User: The target is a bacterial glutaredoxin.

Target sequence: MTVDTGAHVDPTSPAIQDLIREQVTGHPVVLYMKGTPQFPMCGFSGTVIQILKACGVKDIFSVNVLEHPAIREGVKTYANWPTIPQLYVNGEFVGGCDIAREMYQSGELQQLLGTTPQA

Starting minibinder sequence: QKFKSMSKKEQIKRIKRKMAKLRKKVKETSDIRAKIKYRRKAYQLRHYLEKLESGYFNIDFEAIEKLLQ

Co-folded model of the target and the binder:
């Protein structure tokens, strides 16, 4: 399945919005970030990766928005949230770096992730 | 309309007051999903607060008013 995600593509189109919906509902933990988990290209993105690893998340479905301009802009519409990174757990938008950090510090992110489907 | 006509100083003060109320609601609720919603609203208001404090011309006052409700 090859949805075009280039800069010329309308980020609010059904094709892009449906792709995002399938991504966030198809995996327990989804992160839209700049870079990859191995090579974050933004400190905010890197911080969320570190937080998720500290929570014991082994599988992060990450989307590098720098390689997918239509997704980078489309996810802002999808979540009604203007910035990257964006964290989704079990199909629900949680927030960006600041919210993930606050929830990690309070133990609430670990609680939310404990409801993630696992073996 | 009323928020838009306030001085910048009053606008900032009102945003900060709402942010404090939202953070209090985060502490008071036990529902994690409700906490997430309150946290998101508070951070959205912080985004607009930074724009106001930096002197941006193109402020979406209607969006701010919705968040202040």

Expert: Nothing here comes from an assay; all structures and effects on binding are a model's predictions.

User: What does I32P+I36F do in the binder's second helix?

Expert: This candidate is predicted to bind far worse, so the starting design remains the template. Binder Ile32 originally rests against target Gln111, and Ile36 against target Val94 and Met103, but the candidate cannot be placed reliably. Proline may disturb the helix, or phenylalanine may crowd the hydrophobic patch; the pair leaves the cause open.

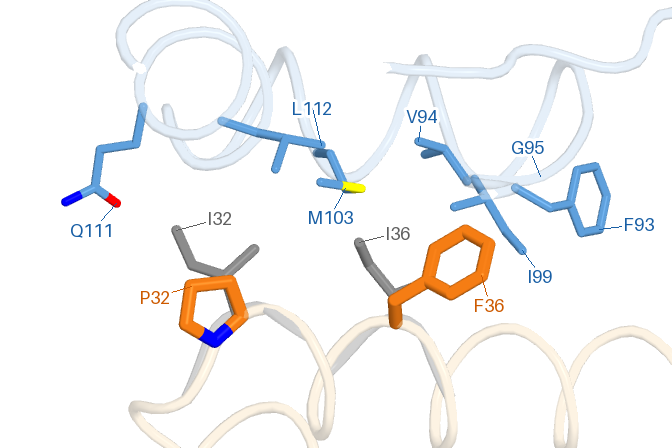
I32P+I36F is overlaid on the template's pose near target Val94, Met103 and Gln111, with old side chains gray, new ones orange and target residues blue. These views use one predicted model apiece and draw its polar contacts as dashes; the text goes by what most predictions agree on, which may be fewer bonds.

User: What about Q44L, further along that helix?

Expert: It is expected to enhance affinity, and it enters the template. Binder Gln44 touches target Trp81, while leucine reaches both Trp81 and Pro82. A nonpolar side chain probably suits these two loop rings better than an amide does.

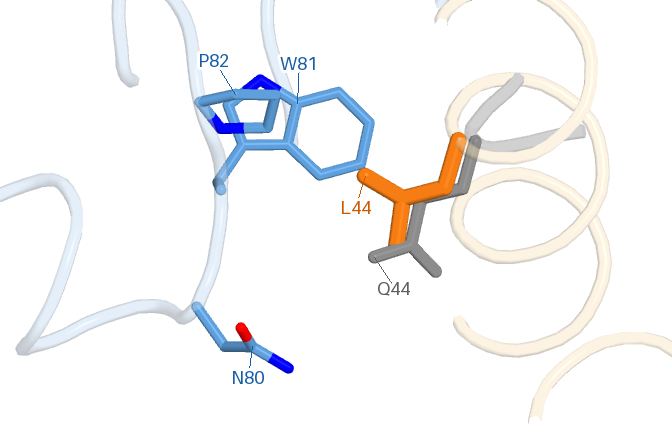
Q44L is shown beside target Asn80, Trp81 and Pro82.

User: How does R33Y fare?

Expert: Predicted binding is about the same, and the template keeps arginine. Tyrosine gives up the salt bridge to target Glu92 but still lies against it and also meets Leu112. Binder Arg40 picks up a salt bridge to Glu92, so the gains may offset the loss.

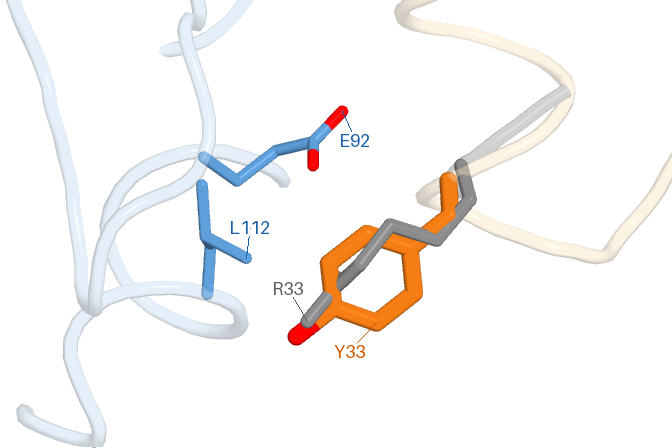
R33Y appears with target Glu92 and Leu112.

User: And L44D?

Expert: The modelled interface deteriorates sharply, so Leu44 stays. Leucine covers target Trp81 and Pro82, whereas aspartate yields no dependable binding arrangement. Burying a charge against those rings is probably costly, which fits leucine faring best here and neutral glutamine falling between.

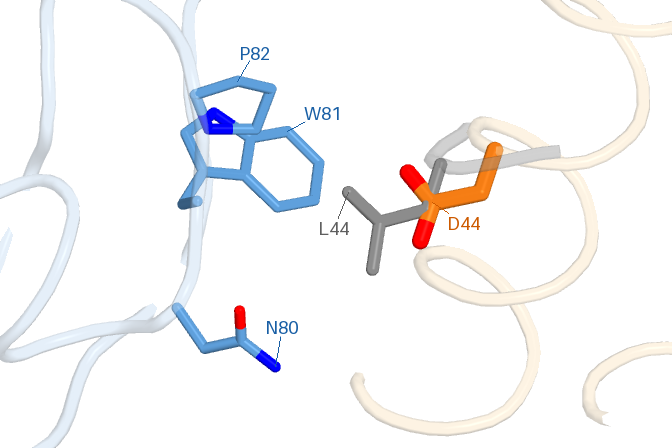
L44D is drawn near target Trp81 and Pro82.

User: What happens with A42G?

Expert: Expected affinity hardly moves, and the template is unchanged. Neither residue at this second-helix position keeps a lasting contact with the target. Glycine often destabilizes helices, but no clear penalty shows here.

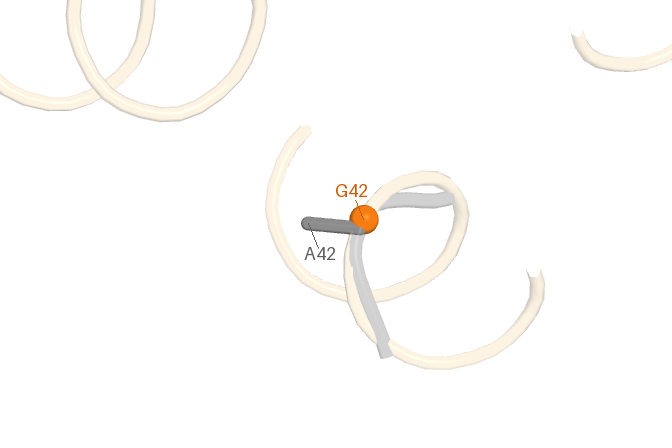
A42G is shown with no target residue close enough to draw.

User: What comes of I36K+R39H?

Expert: The pair is expected to reduce affinity greatly and is dropped. In the template, binder Ile36 sits on target Val94 and Met103, while Arg39 lies along target Ile99 and Met103 and forms salt bridges with Glu102 and Glu108. The candidate's position on the target is uncertain. Lysine may bring charge into a hydrophobic patch, and the shorter, mostly neutral histidine is unlikely to keep both bridges, but their effects cannot be separated.

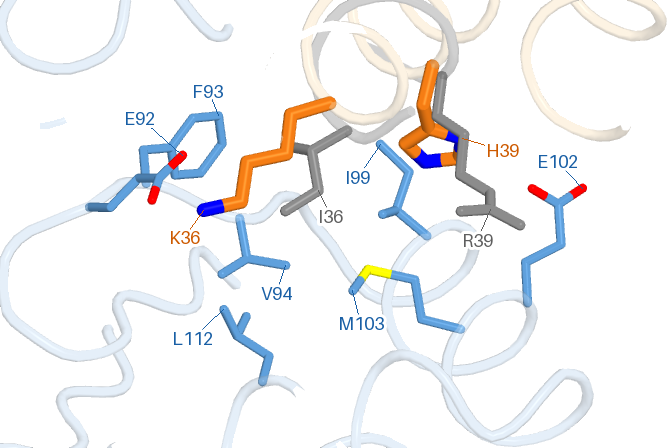
I36K+R39H is overlaid on the template's pose near target Val94, Ile99, Glu102 and Met103.

User: What does R40Q do?

Expert: The modelled interaction gets stronger, and Gln40 joins Leu44 in the template. Like arginine, glutamine nestles against target Trp81, Phe93 and Ile99 and hydrogen-bonds to the Phe93 backbone. It adds a bond to the Val94 backbone, while binder Arg33 loses its packing against target Glu92 but keeps the salt bridge. An amide can both donate and accept hydrogen bonds, which probably suits this strand.

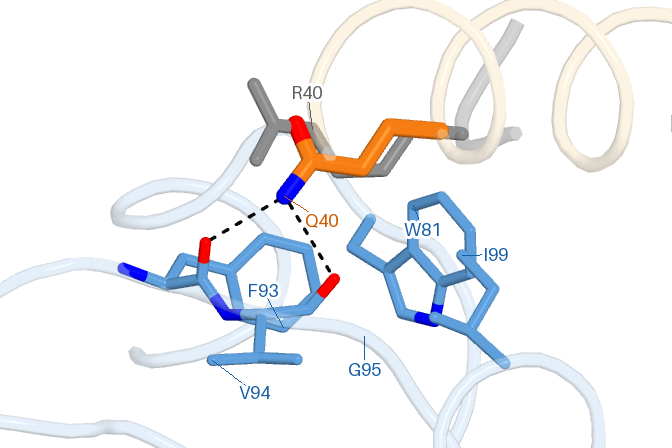
R40Q appears among target Trp81, Phe93, Val94 and Ile99.

User: How about K35F?

Expert: It is expected to hurt considerably, so lysine stays. Binder Lys35 lies against target Glu108 and pairs with its charge; phenylalanine keeps only the packing. The salt bridge from binder Arg23 to target Glu102 also goes, as does the packing of binder Ile32 and Arg39 against target Glu108 and Ile99, respectively. The lysine's charge may help seat the whole helix.

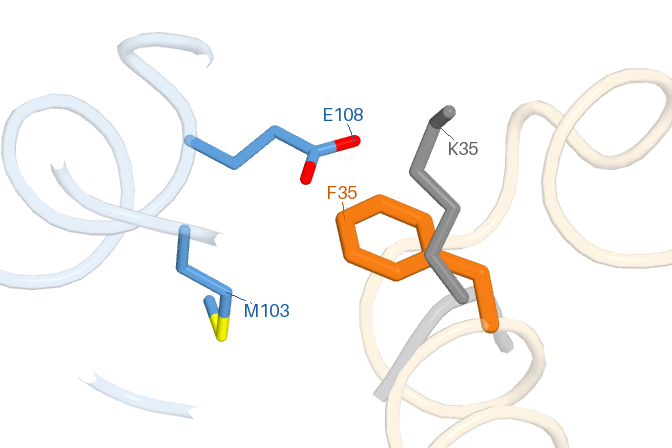
K35F is shown beside target Met103 and Glu108.

User: And I32W?

Expert: This candidate is predicted to bind worse and is set aside. In the current template, binder Ile32 fits against target Glu108, Gln111 and Leu112. Tryptophan retains only Leu112, and binder Lys35 loses its packing against Glu108. The large ring seems a poorer fit for this target helix.

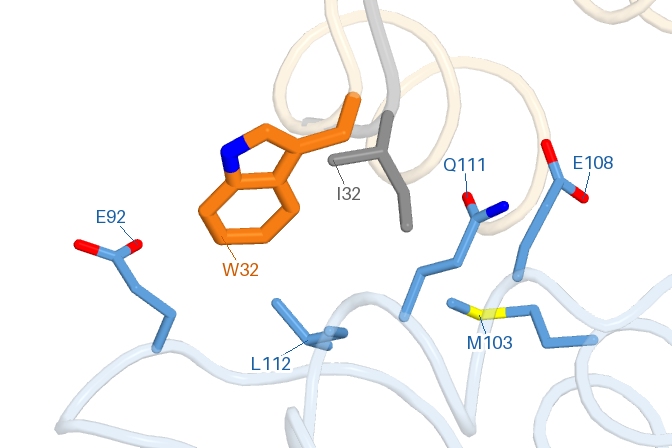
I32W is drawn with target Glu108, Gln111 and Leu112.

User: What is the result of R33N+Q40M?

Expert: The modelled interaction gets much weaker, and neither substitution is kept. Binder Asn33 loses the salt bridge to target Glu92. Met40 still touches target Trp81 and Phe93 but loses Ile99 and both backbone hydrogen bonds. Since tyrosine is tolerated at 33, the missing amide at 40 may matter, though neither substitution is tested alone.

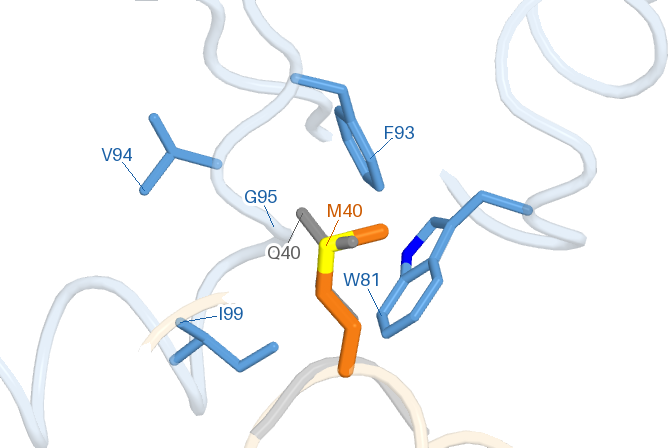
Q40M appears near target Trp81, Phe93, Val94 and Ile99.

User: What about Q1H?

Expert: It leaves predicted binding essentially level, so the template stands. This position lies in the binder's opening loop, where neither glutamine nor histidine engages the target consistently.

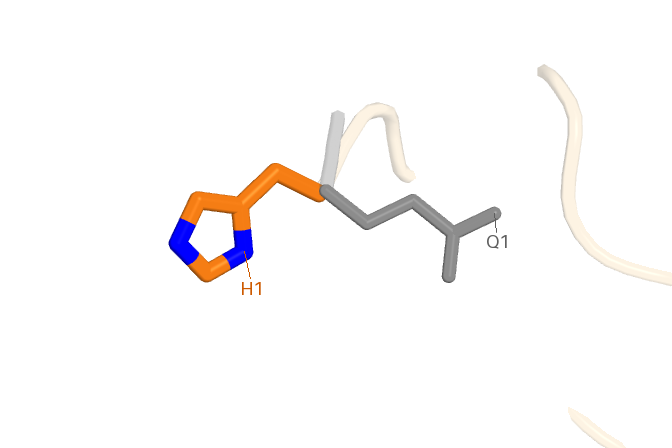
Q1H is shown with no target residue near enough to include.

User: What happens with Q40W+Y43R?

Expert: Together they are expected to reduce affinity markedly, and the template takes neither. Binder Trp40 touches only target Phe93, giving up Trp81, Ile99 and both backbone hydrogen bonds. Binder Tyr43 lies against target Trp81, Asp98 and Ile99 and hydrogen-bonds to Glu102; arginine keeps Trp81 and Ile99 and forms a salt bridge with Asp98, but loses the Glu102 bond. The new bridge apparently cannot offset the losses, and either substitution could be responsible.

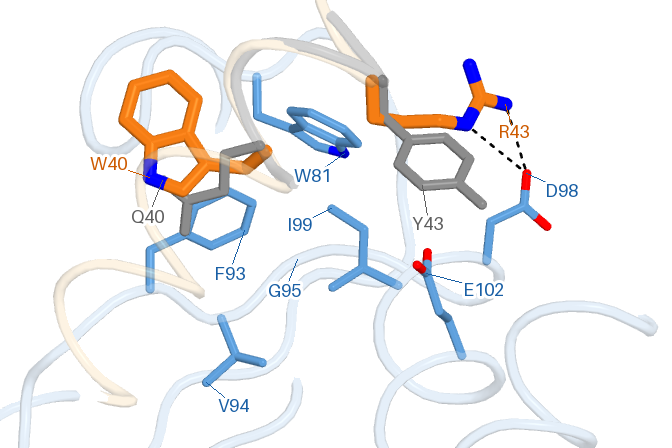
Q40W+Y43R is shown among target Trp81, Phe93, Asp98, Ile99 and Glu102.

User: How does R23K fare, in the first helix?

Expert: Little change in affinity is expected, and Arg23 stays. Lysine loses the salt bridge to target Glu102, and binder Arg39 stops packing against that glutamate. The bridge from position 23 therefore looks dispensable.

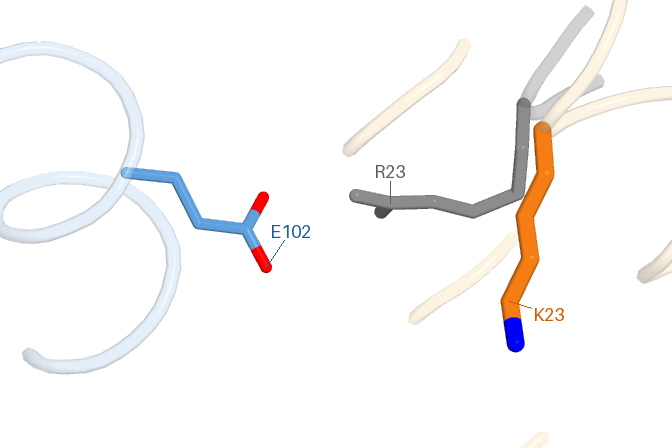
R23K is drawn with target Glu102.

User: And K2S+R23K?

Expert: The modelled interface is about as good as before, and the pair is not adopted. Binder position 2, in a loop, has no persistent target contact as lysine or serine. Lys23 again lacks the bridge to target Glu102, with no evident cost.

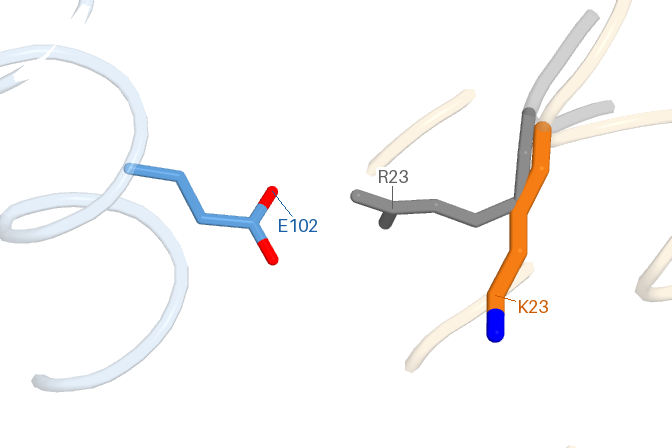
R23K from this pair appears beside target Glu102.

User: What does R23H+H47M do?

Expert: This candidate is predicted to bind about as well as the template, which stays. Binder His23 drops the bridge to target Glu102, while Met47, in the second helix, rests on target Pro82 as histidine does. Binder Arg39 no longer packs against Glu102, and binder Tyr43 loses its contact with target Ile99 and its hydrogen bond to Glu102. The contacts do not explain why these losses cost so little.

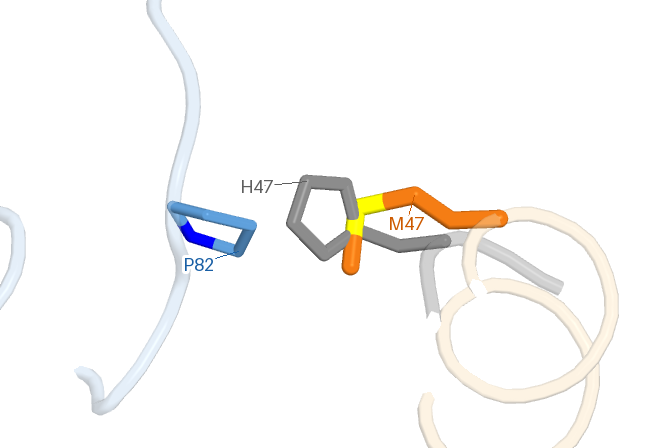
H47M is shown next to target Pro82.

User: How about R33L+I36Q?

Expert: The modelled interface deteriorates greatly, so both substitutions are discarded. Binder Leu33 touches target Glu92 but cannot pair with its charge. Binder Gln36 stays on target Met103 and trades packing against Val94 for a hydrogen bond to its backbone, while binder Ile32 loses target Glu108. A polar amide may suit this hydrophobic patch poorly, although position 36 is not changed on its own.

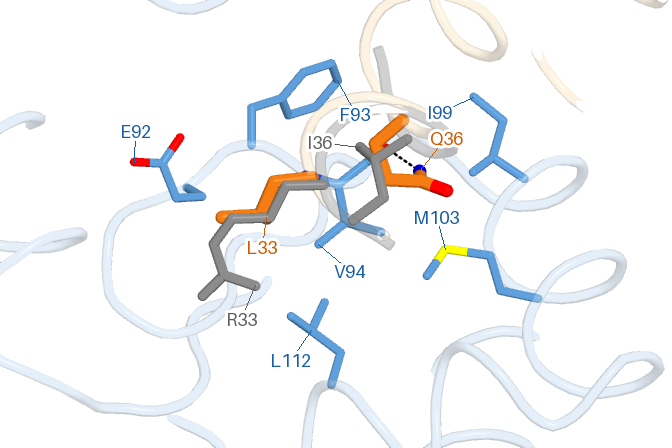
R33L+I36Q is drawn near target Glu92, Val94 and Met103.

User: And R33K?

Expert: It is expected neither to help nor to hurt, and the template retains arginine. Lysine forms the same salt bridge with target Glu92, so either positive side chain seems to serve.

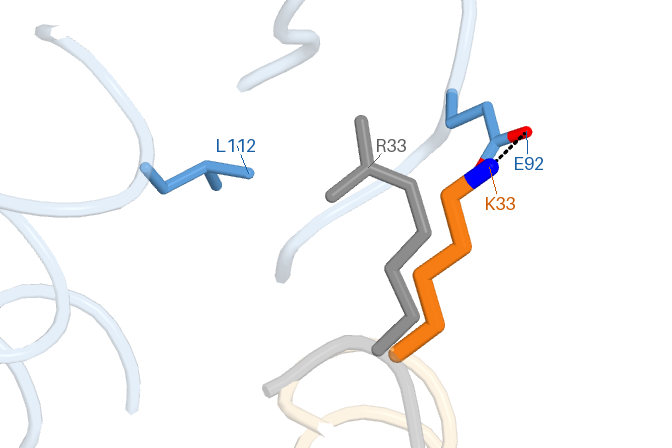
R33K appears with target Glu92 and Leu112.

User: What comes of Y43W+D60P?

Expert: The modelled interface improves, and both substitutions enter the template. Like tyrosine, binder Trp43 lies against target Trp81 and Asp98, but it meets Pro82 instead of Ile99 and hydrogen-bonds to Asp98 instead of Glu102. Binder position 60, in a loop, has no lasting target contact as either residue. The larger ring may cover the target loop better, and proline may stiffen the binder, but the credit cannot be divided.

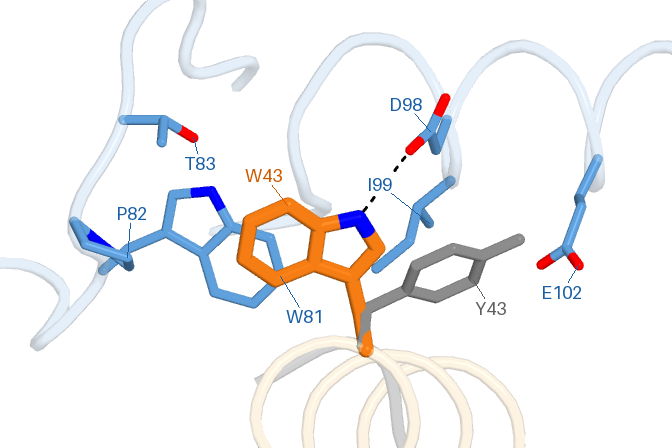
Y43W is shown among target Trp81, Pro82, Asp98, Ile99 and Glu102.

User: Which design is best overall?

Expert: The one carrying R40Q+Y43W+Q44L+D60P is predicted to bind far better than the start, and its interface is modelled with confidence.

Final sequence: QKFKSMSKKEQIKRIKRKMAKLRKKVKETSDIRAKIKYRQKAWLLRHYLEKLESGYFNIPFEAIEKLLQ

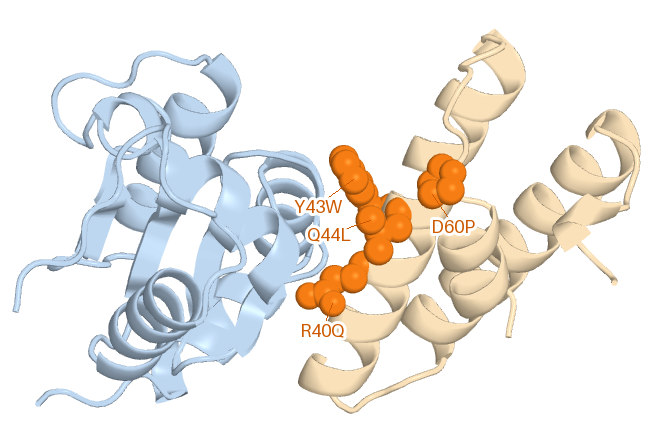
The whole final complex is shown with the target pale blue, the binder pale orange and the side chains that differ from the start as orange spheres.

User: What does this target want from a binder?

Expert: The predictions favor an interface carried by the binder's second helix. At its center they favor glutamine at 40, bonding to the backbone of target Phe93 and Val94, and nonpolar leucine at 44, covering target Trp81 and Pro82. Binder Trp43, favored together with Pro60, covers the same rings and bonds to target Asp98. Isoleucines at 32 and 36 fit the target surface around Val94, Met103 and Leu112.

Around these, positive side chains meet the target's acids: binder Lys35 pairs with Glu108, Arg39 with Glu102 and Glu108, and the untested Arg46 with Asp98. Binder positions 23 and 33 look more tolerant.

The predictions disfavor aspartate at 44, a bulky ring at 32 and phenylalanine in place of the charge at 35. Replacing binder Ile36, Arg39 or Gln40 also looks risky, though that evidence comes only from paired substitutions.